# Side-chain requirements of a minibinder against D,D-heptose 1,7-bisphosphate phosphatase

A surface that mixes exposed backbone, nonpolar side chains and charged groups is awkward to bind, because a partner must cover the oily patches without leaving the polar groups between them unpaired. The site considered here, formed by loops and helices of bacterial D,D-heptose 1,7-bisphosphate phosphatase, posed this problem for a 65-residue helical minibinder.

Target sequence: MSRAAFLDRDGTINEDVGHIIDPGMFQLIPEAVDAMKDLREAGFILPLITNQAGVAHGLMTEQHLKKVLTRFESILKEEGTYLDGVYYCPHHPEEGIGAYKRECDCRKPGSEMLTRAADNLGINLSVSYMIGDHWTDVQAGIAAGCKAIMLRTGHGPQEIAKLSEDELSKAAFVAEDLRQAADWILDQEV

Starting binder sequence: MEFYPLTEEQIEELEAYIDRVYEEKGGDRLAANKEVDKAIDALPEDLQDAAYAFKTYYFENLDKR

Here is the predicted structure of the unmutated complex.
């Protein structure tokens, strides 16, 4: 079974600029692609795990979101890396409209997207990592049986400021960005 | 928000079309989005991103009223 570094999208790989509805809005965070390449060289599988409340709010359809995600994958390919799978949650239990207003297992901090990716890709979650800039990313990773890394990019500073030291200590590491998270992960192997 | 390469005339036409679909769907945002997407997917590929961006802008402005 393989190891994974599960990645959030906005605030982790690319700058968080709100709902990204046009692929031209993607701005990669410095060294994020290099970090992904290093993790992949070390044998990690890189699934994307993203909450996409824009669908829930009726701002875009799932079909539109899939086109944006496909274009995101093309951007990464042009930069010399790739994702091993793309998993998204289109729901919001309170703000959703119609069928997208629901409680679900896939919206982070729920772990369903991670466990589904593990089943699809043959991942051993106990030796895998979840990396993101929201506390819900850390919570989803821990709930799935992963180690979790909290980032200070994107929403990280505001999220961390709300946490007690006891809460924050549940993250295995707090990294400045994906580059530092990858370095820390790779140092665990030596 | 700029919607290049759509022209102002094309934006006005798209807005009027979305207005009609939204009304025809009884103000059902999800149903209107799906119907409008079919029309956008039939546009030349070089216009589709901008048309999607305008549609999203349209519905965001409904929320701010």
């Amino acid at each position: 079974m393989s190891r994974a570094a599960f990645l959030d999208r906005d605030g982790t790989i690319n700058e968080d600029v709100g709902h990204i509805i046009d692929p031209g809005m993607f701005q990669l965070i410095p060294e994020a692609v290099d970090a992904m390449k290093d993790l992949r060289e070390a044998g990690f599988i890189l699934p994307l795990i993203t909450n996409q409340a824009g669908v829930a709010h009726g701002l875009m359809t799932e079909q539109h979101l899939k086109k944006v995600l496909t274009r995101f994958e093309s951007i990464l390919k042009e930069e010399g890396t790739y994702l091993d799978g793309v998993y998204y949650c289109p729901h919001h239990p309170e703000e959703g409209i119609g069928a997208y207003k629901r409680e679900c297992d896939c919206r982070k901090p729920g772990s369903e997207m991670l466990t589904r990716a593990a089943d699809n890709l043959g991942i051993n979650l106990s030796v895998s990592y979840m990396i993101g800039d929201h506390w819900t990313d850390v919570q989803a990773g821990i709930a799935a049986g992963c180690k979790a890394i909290m980032l200070r990019t994107g929403h990280g500073p505001q999220e961390i400021a709300k946490l007690s030291e006891d809460e924050l200590s549940k993250a295995a590491f707090v990294a400045e960005d994906l580059r530092q998270a990858a370095d820390w992960i790779l140092d665990q192997e030596v | 928000m700029e919607f290049y390469p759509l022209t102002e005339e094309q934006i006005e036409e798209l807005e009027a079309y979305i207005d009609r679909v939204y009304e025809e769907k009884g103000g059902d945002r999800l149903a209107a989005n799906k119907e409008v997407d079919k029309a956008i997917d039939a546009l030349p590929e070089d216009l589709q991103d901008a048309a999607y961006a305008f549609k999203t802008y349209y519905f965001e402005n409904l929320d701010k009223r």

All structures and effects were computed rather than measured, with each outcome drawn from a comparison of predicted interfaces. Every step was applied to the baseline, meaning the best design up to that point.

## 1. T56R and D63L

The mutations T56R and D63L were together predicted to be strongly deleterious. Binder T56, on helix 3, had rested against target I21 and L59 and hydrogen-bonded to the L59 backbone, whereas D63 only grazed L59. The variant could not be placed reliably. Arginine may have been too long for this position, but its effect was not isolated.

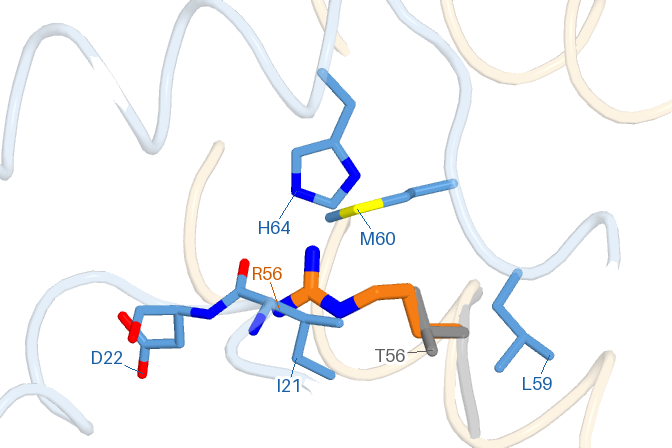
T56R overlaid on the earlier pose, with the old side chain gray, the new one orange and target residues including I21, L59 and H64 blue. Each close-up shows one of several predicted models, with close polar atoms joined by dashes; only those that persist from model to model count as bonds in the text.

## 2. D49I

D49I ranked far worse than the baseline. This helix 3 aspartate had formed a salt bridge with target R71 while lying near the like charge of target D22. Isoleucine removed both the attraction and the repulsion, and with no dependable model of the resulting complex, the reason for the net loss remained unclear.

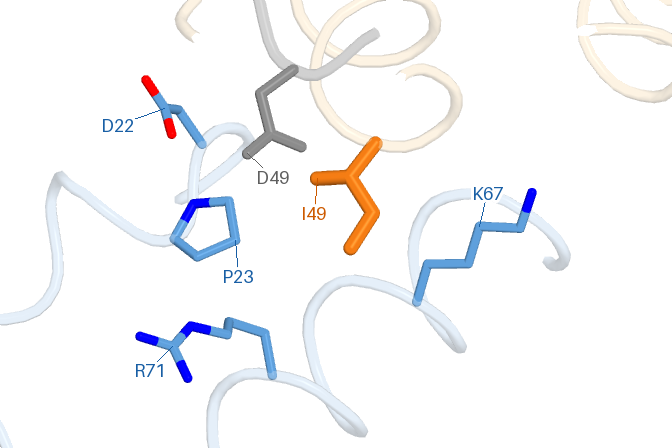
D49I with target D22, P23, K67 and R71.

## 3. A53Y

With A53Y, the modelled interaction became much weaker. The alanine, on helix 3, had made only marginal contact with target I21, and the variant had no well-defined binding mode. There was probably too little room for an aromatic ring, since a light contact need not imply an empty pocket.

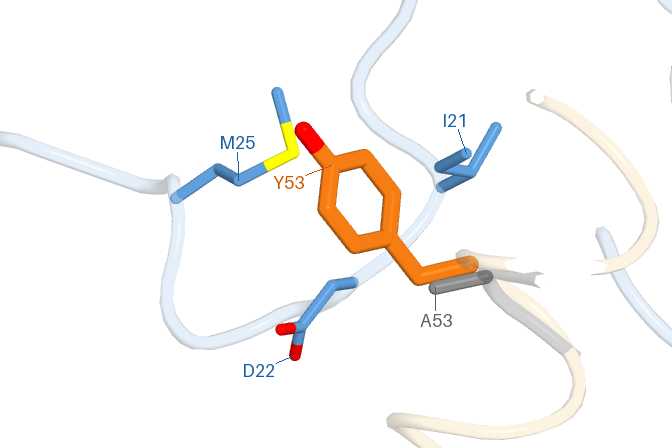
A53Y beside target I21, D22 and M25.

## 4. N33S and T56F

N33S combined with T56F was heavily disfavored by the calculation. Both original residues had hydrogen-bonded to the backbone of a target loop, N33 from helix 2 to G58, and T56 to L59. Serine has a shorter reach than asparagine and phenylalanine has no hydroxyl, so either mutation could explain why the binder's placement became uncertain.

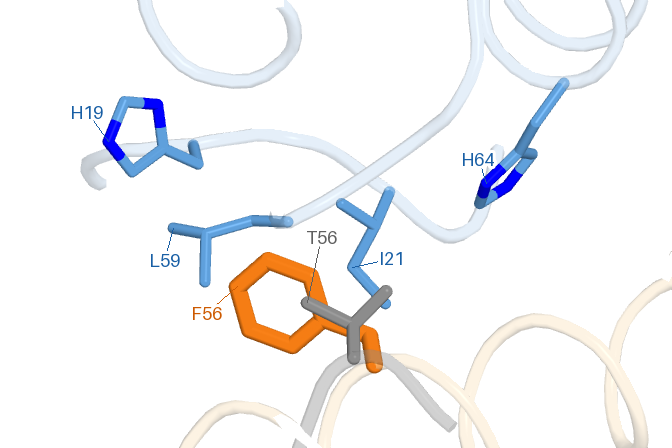
T56F among target H19, I21, L59 and H64.

## 5. F59M and E60V

The variant carrying F59M and E60V was expected to be a weaker binder. On helix 3, F59 had brushed target G58 and L59, and E60 had lain against L59. The new contacts could not be assigned. Valine is short, branched and poorly suited to helices, although losing the aromatic ring may also have mattered.

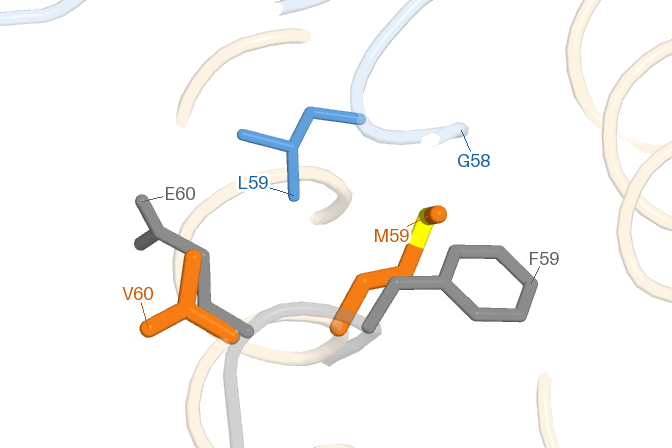
F59M and E60V near target G58 and L59.

## 6. L30F and D41N

Introducing L30F and D41N into helix 2 greatly weakened the modelled interaction. Binder L30 had nestled against target I97 and Y100, while D41 had a hydrogen bond to target Q63 and a salt bridge to K67. No reliable complex emerged, plausibly because the ring crowded the loop or because neutral asparagine could not keep the charge pair.

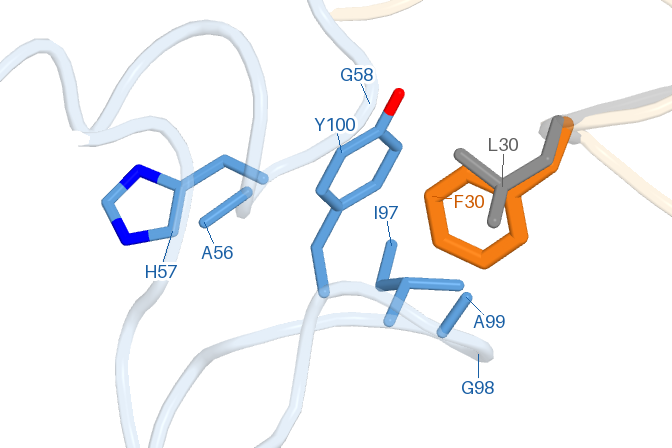
L30F overlaid on the earlier pose, near target H57, G58, I97 and Y100.

## 7. D37S and D49L

D37S with D49L ranked far worse, leaving the starting design as the baseline. Binder D37, on helix 2, had hydrogen-bonded to target T61, and D49 had paired with target R71. Shortening one side chain and removing the charge of the other may have cost both links, though the variant's geometry was too uncertain to tell.

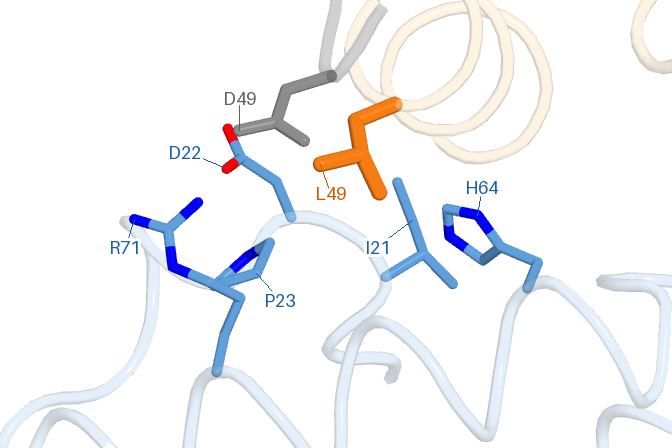
D49L with target D22, P23, H64 and R71.

## 8. E60L

E60L was predicted to be beneficial and entered the baseline. Binder position 60 lay against target L59 both before and after, so the gain probably came from giving that nonpolar side chain a nonpolar partner. Leucine reaches further and suits a helix better than valine, which might explain the contrast with step 5, where F59M was also present.

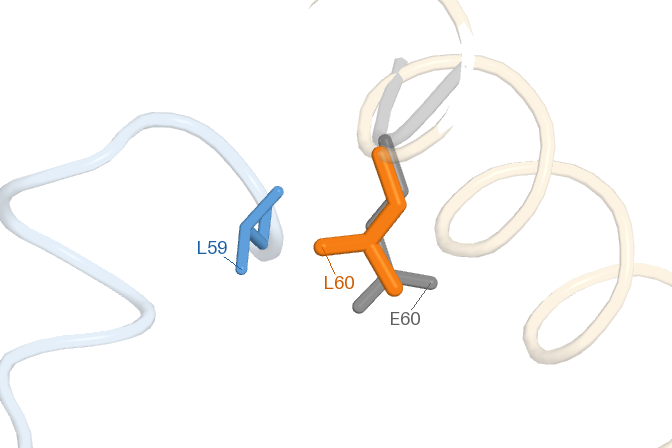
E60L next to target L59.

## 9. D37Q and T56W

The calculation strongly disfavored D37Q with T56W relative to the new baseline. These mutations altered the binder's hydrogen-bond partners for target T61 and the L59 backbone, and no trustworthy arrangement was found. Tryptophan may not have fitted beside target I21 and L59, or the longer glutamine may have been misaligned with T61.

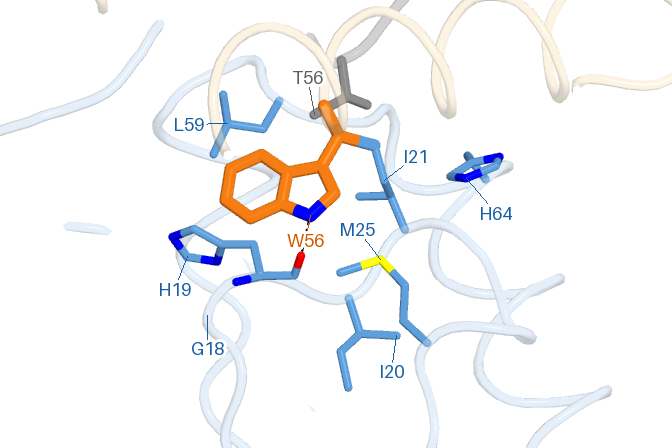
T56W among target H19, I21, M25, L59 and H64.

## 10. R29Q and D63M

R29Q and D63M gave what was expected to be a much weaker binder. From helix 2, R29 had hydrogen-bonded to the backbone of target H57 and lain along G58 and I97, while D63 scarcely reached L59. Loss of the arginine seemed the likelier cause, but the mutations were not separated and the variant's placement was unresolved.

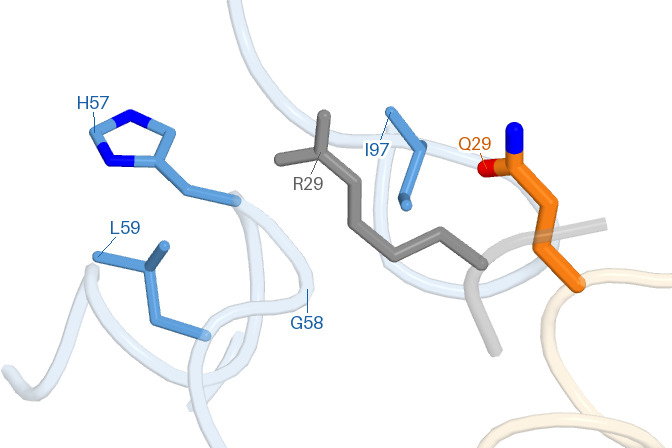
R29Q overlaid on the earlier pose, with target H57, G58, L59 and I97.

## 11. L30F and D41P

L30F, now paired with D41P, was predicted to be highly deleterious. The baseline had L30 against target I97 and Y100 and D41 paired with target K67, whereas the variant lacked a credible docking geometry. Proline removes the charge and tends to disrupt helices. As in step 6, both positions changed, so phenylalanine could not be judged alone.

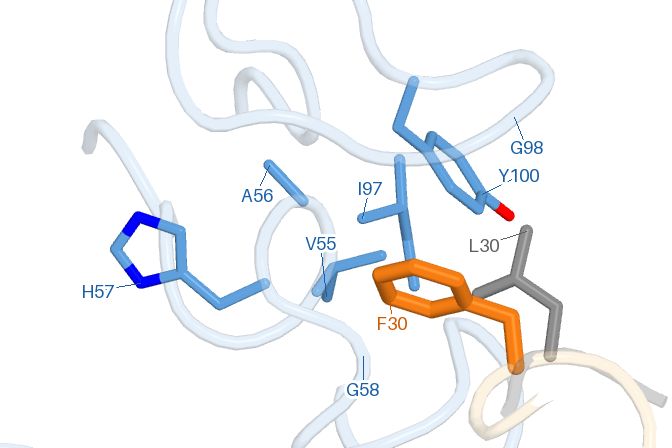
L30F overlaid on the earlier pose, beside target V55, H57, I97 and Y100.

## 12. N33S

On its own, N33S ranked far below the baseline. The asparagine had hydrogen-bonded to the backbone of target G58, and without it the binder's position was poorly defined. Serine was probably too short to span the gap, which suggested that this mutation could also have sufficed for the loss in step 4.

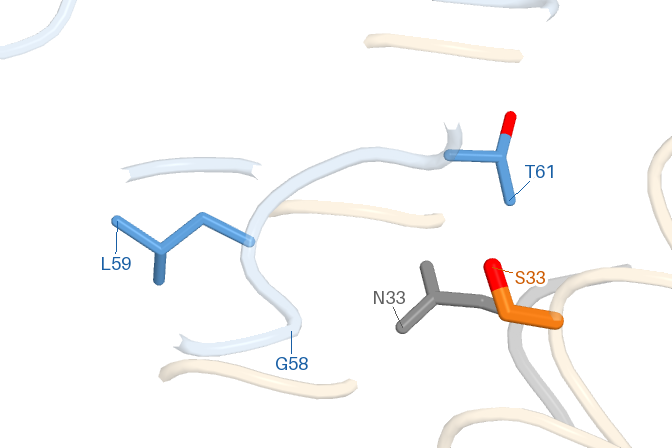
N33S near target G58, L59 and T61.

## 13. Y52T and T56S

After Y52T and T56S, the modelled interaction was far weaker. Binder Y52, on helix 3, had leaned on target H64, and T56 on I21 and L59. Serine retained a hydroxyl, whereas threonine could hardly replace an aromatic face. Lost packing was therefore a reasonable inference, though no reliable structure supported it.

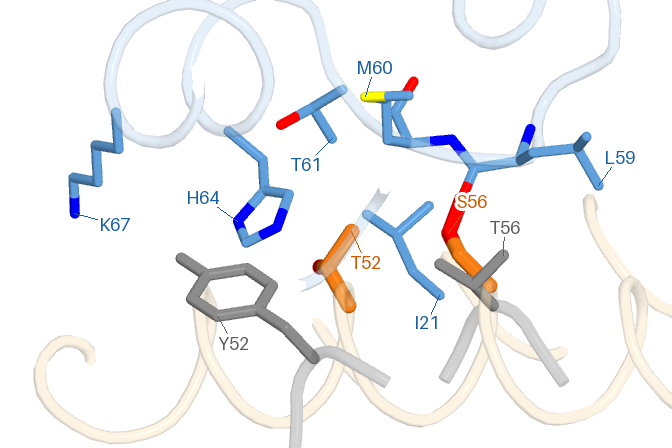
Y52T and T56S with target I21, L59, H64 and K67.

## 14. D46G and L60E

D46G together with L60E was strongly disfavored by the calculation. Binder D46 had no persistent target contact, and L60E undid the nonpolar pairing with target L59 from step 8. The reversal probably contributed, while glycine may have loosened helix 3. The variant could not be positioned with any certainty.

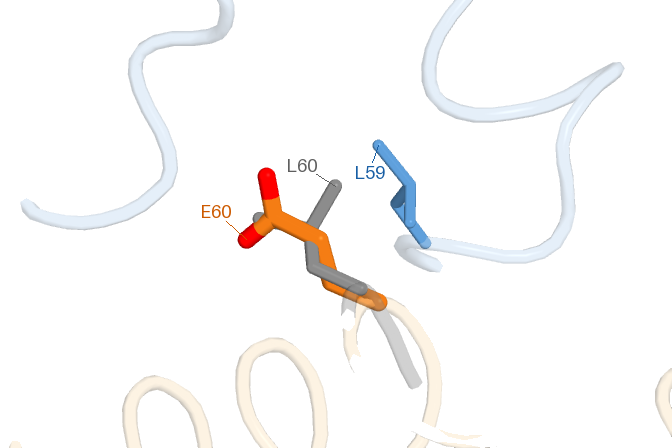
L60E beside target L59.

## 15. A39G and T56G

A39G and T56G ranked better, and both were carried forward. Position 39, on helix 2, had no lasting target contact in either form. G56 gave up the hydrogen bond to the target L59 backbone and only skimmed I21 and L59.

Elsewhere, binder D37 gained packing against target T61, and Y52 gained a hydrogen bond to target Q63 and contact with K67. Binder D41 lost its salt bridge to K67, while D49 no longer lay close to target D22. Removing the threonine side chain may have let the helices settle differently, although a contribution from A39G could not be excluded.

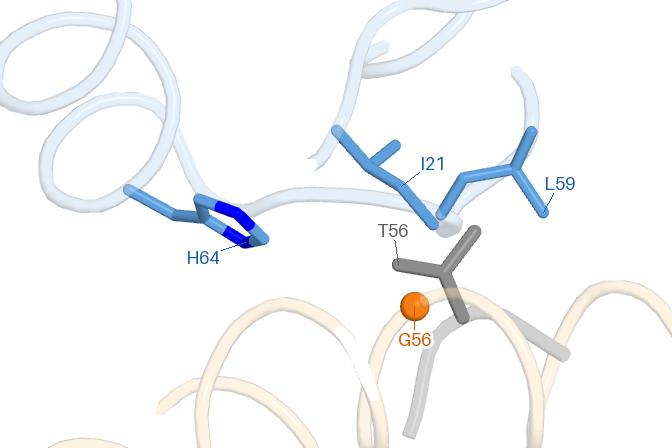
T56G with target I21, L59 and H64.

## 16. D49I and K55R

With D49I and K55R, the modelled interaction became stronger, and both mutations were retained. Binder position 49 exchanged its salt bridge to target R71 for nonpolar contact with P23, and L30 gained contact with target G98. R55, like the lysine before it on helix 3, barely reached target T61 and H64. Because D49I alone had been strongly disfavored in step 2, its value apparently depended on the intervening mutations, on K55R, or on both.

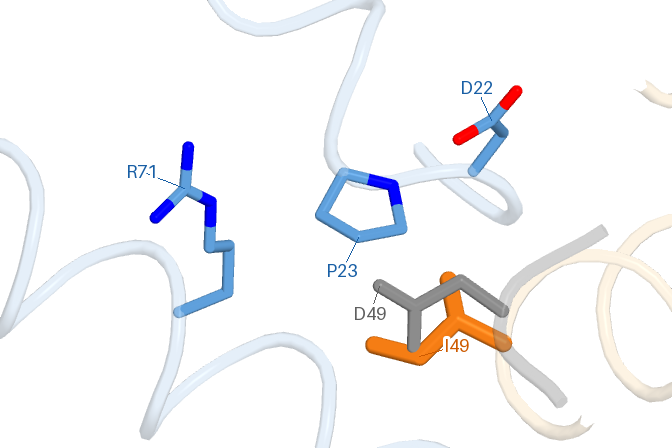
D49I near target D22, P23 and R71.

## The resulting design and the preferences of the site

The best design came from step 16 and ranked far better than the start, with a confidently predicted interface. It carried A39G, D49I, K55R, T56G and E60L.

Final binder sequence: MEFYPLTEEQIEELEAYIDRVYEEKGGDRLAANKEVDKGIDALPEDLQIAAYAFRGYYFLNLDKR

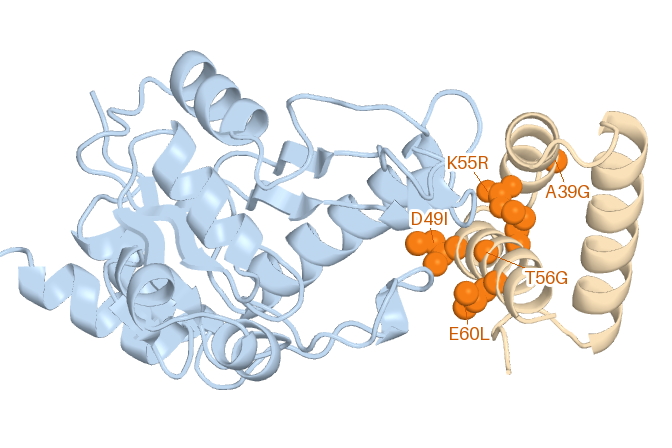
The final complex, with the target pale blue, the binder pale orange and side chains that differ from the start as orange spheres.

On binder helix 2, the predictions favored polar side chains of suitable reach: R29 and N33 for the backbone of target H57 and G58, D37 for T61, and D41 for Q63. Beside them, the aliphatic L30 covered target I97, G98 and Y100. Of these positions, only N33 was tested alone.

On helix 3, they favored a largely nonpolar face, with I49 against target P23, a small A53 against D22, Y57 against I21 and L60 against L59. Binder Y52 supplied both packing against target H64 and K67 and a hydrogen bond to Q63. Glycine at 56 and isoleucine at 49 were favored only in combination with other mutations.

The calculations argued against shortening N33 or placing a large ring at 53. Less directly, since these came as paired mutations, they also disfavored bulky residues at 30 and 56, proline at 41, and removal of R29, D37 or Y52.